# A nanobody interface on a sigma factor domain protein

## The target and its site

The target was an RNA polymerase sigma factor 70 region 4 type 2 domain-containing protein from Actinomycetota; the sequence may represent just one domain.

Target sequence: MSPEEFTATYRQLLPQITKYLARRVSPSDVEEIASRIFEIAWLKRTQAPKGFELPWLYRIAGYVVANHRRSENTKASFLLGFRPIDSSPSAEEIAISDLALSEAWAKLTPAERLVISLSAFEGLDNPSAAITLEISTNAFALRLSKAKAKLRKLLS

Starting nanobody (VHH): QVQLVESGGGMVQPGGSLRLSCAASGFISNDDKSSWVRRAPGKGPEWVSTIISFLEFIYYADSVKGRFTISRDNAKNTLYLQMNSLKPEDTALYYCARSEFESNLRPGYAHWGQGTQVTVSS

The site was largely helical. It combined hydrophobic target residues, including Leu101, Trp105, Ala120 and Phe121, with a C-terminal helix bearing Lys148, Leu151, Arg152 and Leu155. Numbering is sequential along each chain, without an antibody scheme. All structures and outcomes here were computed, and none was measured. Each trial was compared with the reference, the best design up to that point.

## CDR2 and the C-terminal helix

Trial 1, L55D + E102I, left the ranking essentially unchanged. In CDR2, Asp55 exchanged leucine's packing against target Lys148 and Leu151 for a salt bridge to Arg152, keeping the backbone hydrogen bond there. In CDR3, Ile102 still met target Phe121 but lacked glutamate's salt bridge to Arg23. Gains and losses may have cancelled, and the starting design remained the reference.

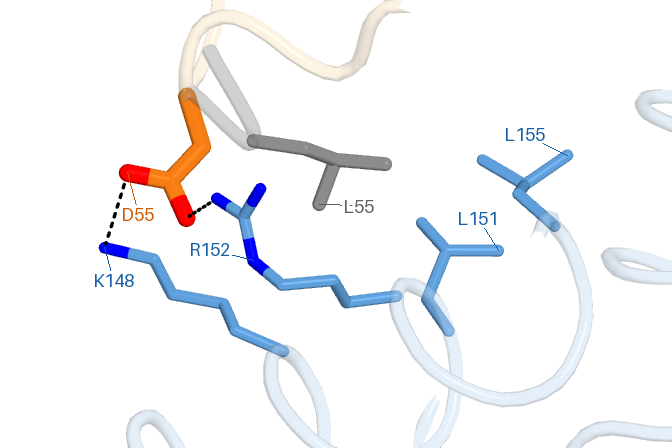
L55D beside target Lys148, Leu151 and Arg152, with the old side chain gray, the new one orange and target residues blue. Dashes in these pictures mark polar contacts in a single prediction; the text counts only contacts that most of the models share.

In trial 2, F57R + E102G, predicted affinity decreased sharply. Phe57 of CDR2 had rested against target Arg152 and Leu155, and Glu102 against Arg23 and Phe121. The variant could not be placed reliably, so its contacts were unknown. Arginine may have been repelled by Arg152, while glycine offered neither charge nor side-chain packing.

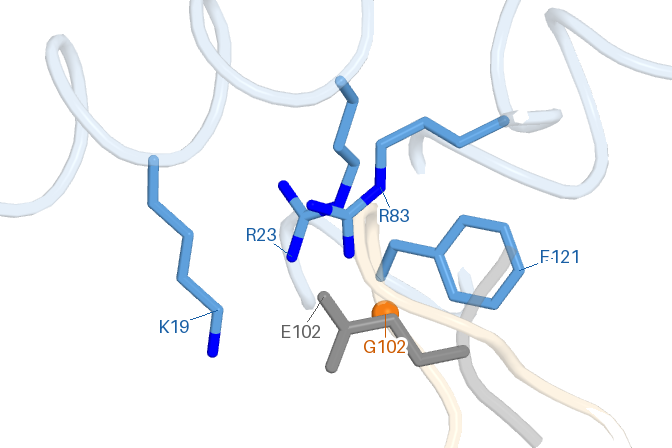
E102G near target Arg23 and Phe121, with the variant laid onto the earlier pose.

Trial 3 paired two CDR2 swaps, T50L + I52E, and ranked far worse. Thr50 had grazed target Asp98, and Ile52 had lain against Leu101. No dependable binding geometry emerged, but a carboxylate would plausibly be unwelcome between a leucine and another acid. The share of T50L was not resolved.

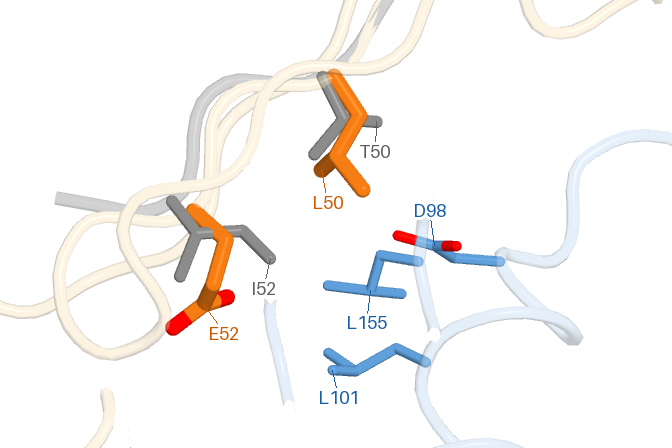
T50L + I52E near target Asp98 and Leu101, with the variant laid onto the earlier pose.

D31E + F57R, in trial 4, was predicted to diminish binding greatly, and its placement was again uncertain. Asp31 of CDR1 had only brushed target Ala120 and Phe121, and glutamate preserved its charge. Suspicion therefore fell on F57R, shared with trial 2, although that swap was never tested alone.

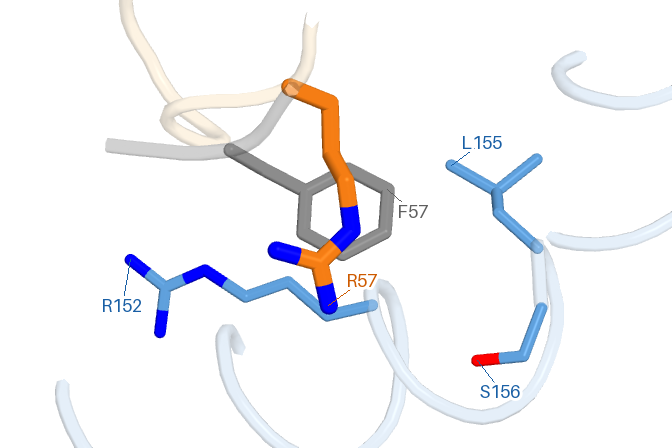
F57R beside target Arg152, Leu155 and Ser156.

## The CDR3 flank and the CDR2 tip

Trial 5, I58T + P107Y, ranked better and became the reference. In CDR3, Tyr107 kept proline's contacts with target Pro89 and Ser97 and also reached Leu99. Position 58 in CDR2 had no consistent target contact before or after, though neighbouring Tyr59 gained one with target Leu155. The longer reach of the tyrosine ring was a plausible cause, but Thr58 may have contributed indirectly.

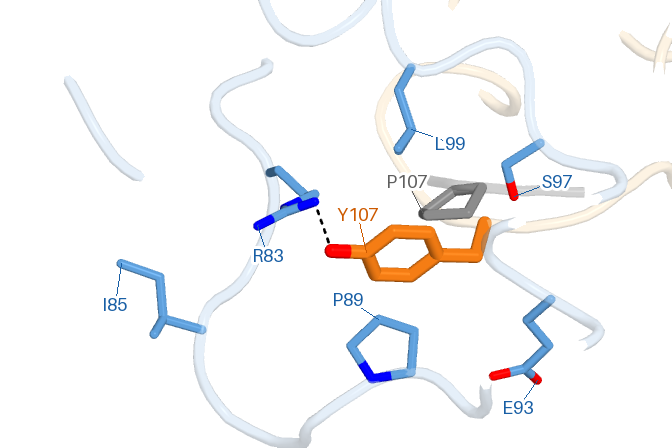
P107Y with target Ile85, Pro89, Ser97 and Leu99.

Predicted affinity held roughly steady in trial 6, N104L + Y109D, and neither CDR3 swap was kept. Asn104 had contacted target Leu101 and made a backbone hydrogen bond to Ser102; leucine lay against both without that bond. Asp109 gave up tyrosine's marginal contacts with target Ile96 and Asp98. The added packing may have been offset elsewhere, as binder Tyr107 left Leu99 and Gly108 lost its backbone hydrogen bond to target Ser97.

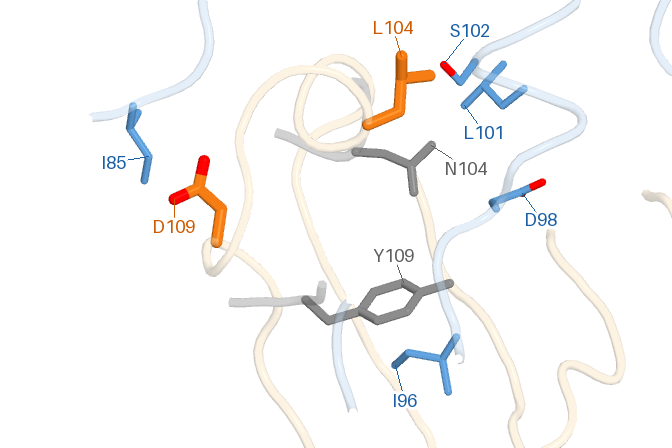
N104L + Y109D with target Ile96, Asp98, Leu101 and Ser102.

Trial 7, D31W + F57W, ranked far below the reference. Without a trustworthy pose, the cause could only be inferred. Tryptophan may have been too bulky for the place of Phe57 beside target Arg152 and Leu155, or for that of Asp31 near Ala120 and Phe121.

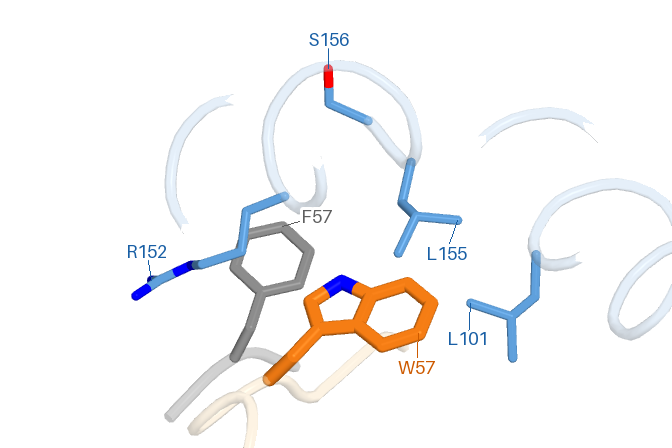
F57W near target Leu101, Arg152 and Leu155.

A large decrease in predicted affinity followed L55Q + F57D in trial 8. Leu55 and Phe57 had together covered target Lys148, Leu151, Arg152 and Leu155, whereas the variant found no convincing position. Polar replacements probably removed more hydrophobic packing than any attraction to the basic residues could repay.

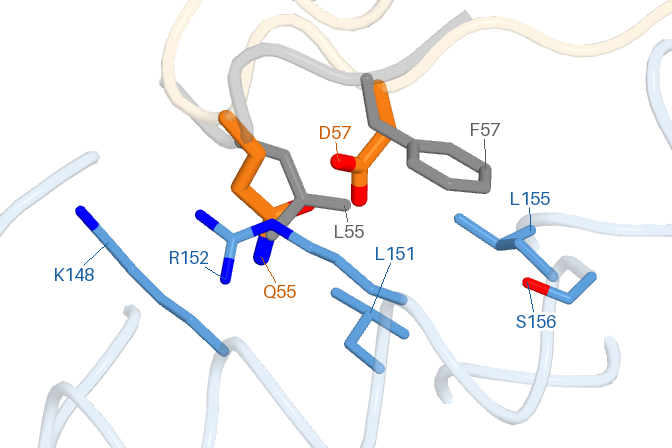
L55Q + F57D along target Lys148, Leu151, Arg152 and Leu155, with the variant laid onto the earlier pose.

Trial 9, F54Y + E100S, was predicted to boost binding, and both swaps were carried forward. Phe54 of CDR2 had sat against target Ile116, Ala120 and Lys148, with a backbone hydrogen bond to the lysine. Tyr54 stayed against Ala120 and Lys148 but bonded to Ser119 instead, a natural partner for its hydroxyl. Position 100 in CDR3 made no lasting target contact in either form. Elsewhere, binder Phe101 gained Ala120, and Tyr107 traded target Pro89 and Leu99 for Pro84. The new hydrogen bond offered the most direct, though unproven, explanation.

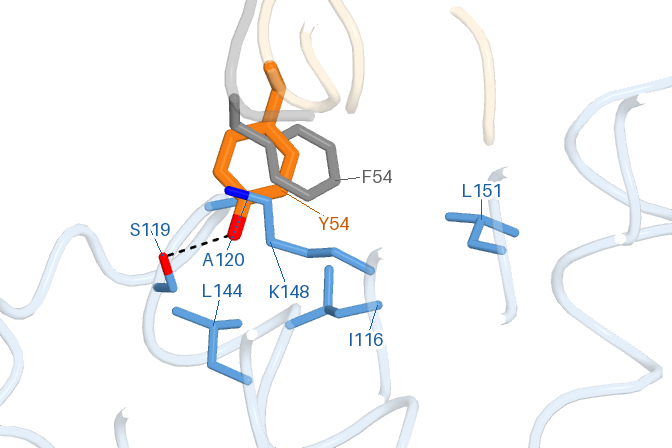
F54Y among target Ile116, Ser119, Ala120 and Lys148.

## The surface around target Leu101 and Phe121

Trial 10, L105M + R106F, ranked worse. In CDR3, Phe106 removed a positive charge from near target Arg23 and reached Gly81, Phe82, Ser102 and Trp105. However, binder Leu105 had spanned target Leu101, Ser102, Trp105 and Phe121, of which methionine retained only Phe121. The pose shifted, and binder Phe101 lost target Leu101. These losses apparently outweighed the new aromatic contacts.

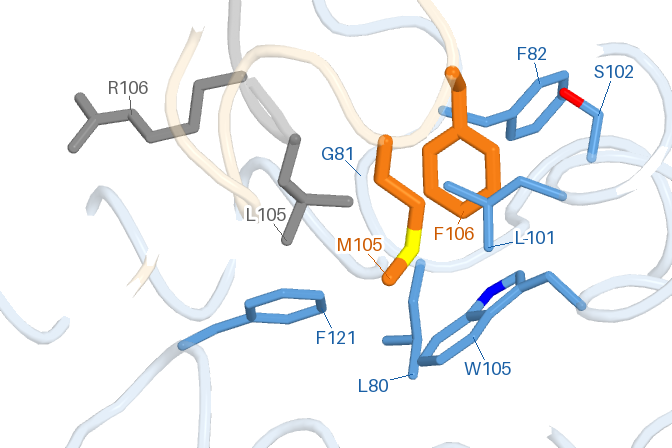
L105M + R106F near target Phe82, Trp105 and Phe121, with the old binder laid onto the new pose.

With Y59P + F101T, in trial 11, predicted affinity decreased steeply. Pro59 in CDR2 lost tyrosine's contact with target Leu155. In CDR3, Phe101 had bridged target Leu101, Ala120 and Phe121, while threonine made only a backbone hydrogen bond to Arg23. The binder moved, and Tyr54 lost its bond to Ser119. Removing either aromatic ring could have unseated the interface.

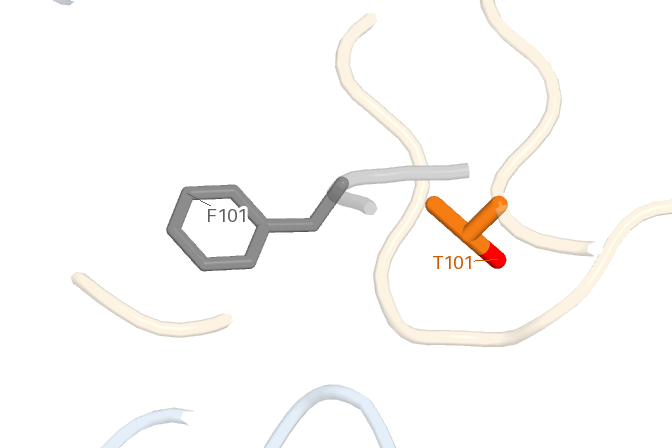
F101T, with the old binder laid onto the new pose and no target residue close enough to draw.

Trial 12, Y54F + E102L, ranked far worse. Phe54 contacted target Ile116, Ala120 and Leu151 and recovered the backbone bond to Lys148, but had no hydroxyl for Ser119. Leu102 met target Trp105 and Phe121 at the expense of the Arg23 salt bridge. Since trial 1 had lost that bridge without a net penalty, the hydroxyl seemed the likelier cause, although the accompanying swap in that trial might have masked a cost.

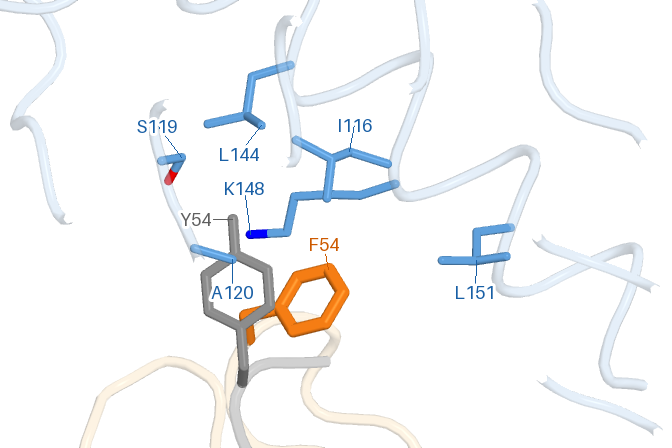
Y54F with target Ile116, Ser119, Ala120 and Leu151.

Predicted affinity increased in trial 13, N104V + Y109W, which became the reference. Asn104 had by then only skimmed target Leu101, whereas valine nestled against Leu101, Trp105 and Phe121. Binder Phe101 also gained target Ile116 and Leu151, while binder Leu105 exchanged Leu101 for Arg23. Tyr109 had grazed target Ile96, and tryptophan made no persistent contact. This pointed to the compact, hydrophobic valine without excluding an indirect role for Trp109.

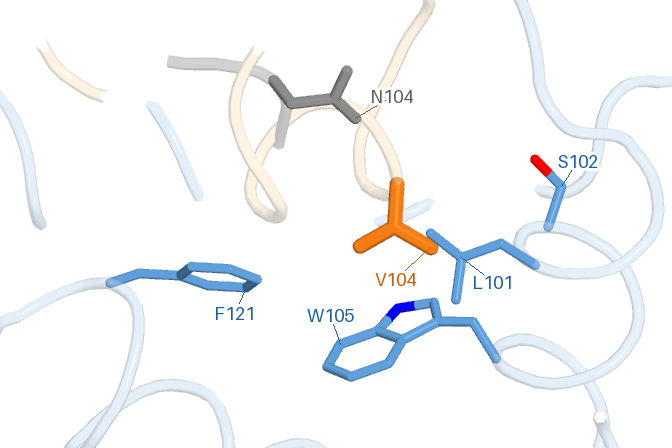
N104V beside target Leu101, Trp105 and Phe121, with the old binder laid onto the new pose.

Y54F + Y107G, in trial 14, was predicted to diminish binding severely. The bond to target Ser119 again disappeared, and glycine replaced tyrosine's packing against target Ile85, Pro89 and Ser97 with faint contacts to Pro84 and Ile85. The pose also shifted. The result agreed with trial 12 about Tyr54, but the missing ring and added flexibility at position 107 could have mattered as much.

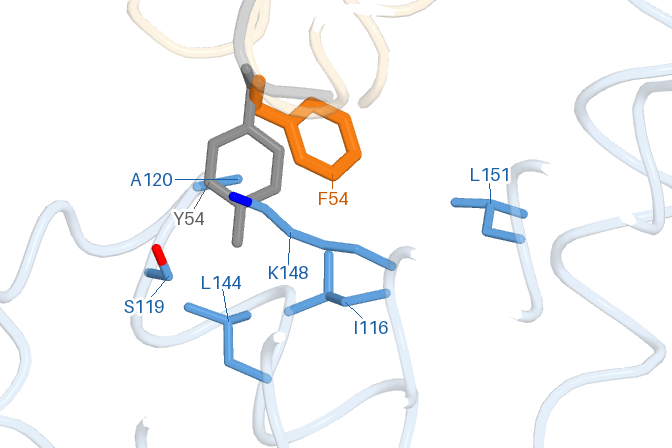
Y54F near target Ile116, Ser119, Ala120 and Lys148.

Trial 15, F57H + V104F, ranked much worse. His57 retained target Arg152 but lost Leu155. Phe104 lay against target Asp98 and Leu101, abandoning Trp105 and Phe121, and binder Ile52 and Phe101 also lost contacts. Histidine may have been too polar for its place, phenylalanine too large, or both.

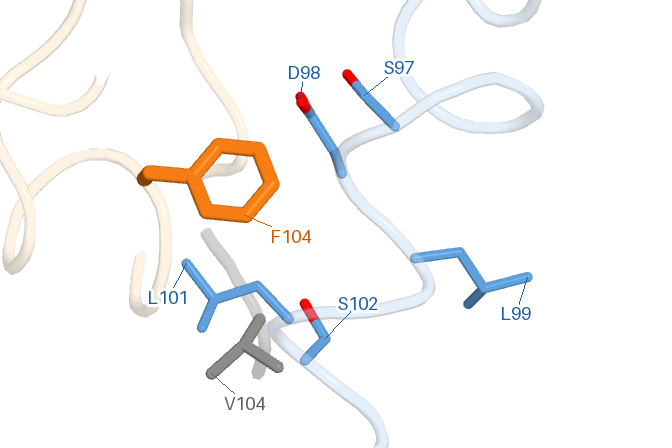
V104F near target Asp98, Leu101 and Ser102, with the old binder laid onto the new pose.

## The interface as a whole

The best design was that of trial 13, carrying F54Y + I58T + E100S + N104V + P107Y + Y109W. It ranked far better than the start, and its interface was predicted with confidence.

Final nanobody: QVQLVESGGGMVQPGGSLRLSCAASGFISNDDKSSWVRRAPGKGPEWVSTIISYLEFTYYADSVKGRFTISRDNAKNTLYLQMNSLKPEDTALYYCARSSFESVLRYGWAHWGQGTQVTVSS

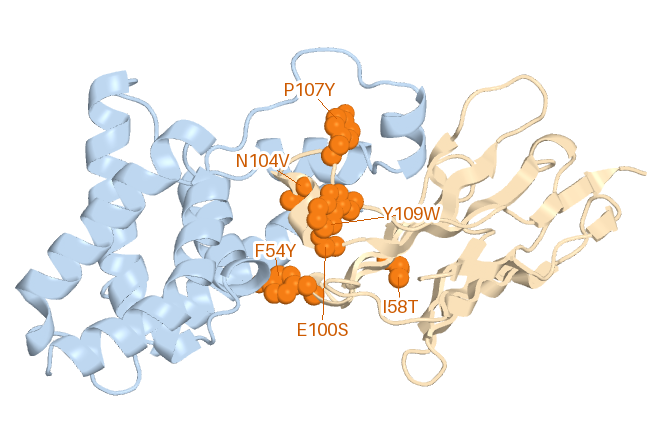
The final complex, with the target pale blue, the binder pale orange and side chains differing from the start as orange spheres.

Because swaps came in pairs, the preferences at single positions remained inferences. In CDR2, the predictions favored hydrophobic Ile52 against target Leu101, Tyr54 bonded to Ser119, Phe57 against Arg152 and Leu155, and Tyr59 beside Asp98 and Leu155. In CDR3, they favored aromatic Phe101, compact Val104 and aliphatic Leu105 over the target's Leu101, Trp105 and Phe121 surface, with Tyr107 reaching Ile85, Pro89 and Ser97. Binder Leu55 and Glu102 were retained, though one joint replacement was tolerated. The predictions disfavored variants that put charge at position 52, replaced Phe57 with a charged, polar or larger side chain, removed the Tyr54 hydroxyl, placed phenylalanine at 104, or stripped the aromatic rings from positions 59, 101 and 107.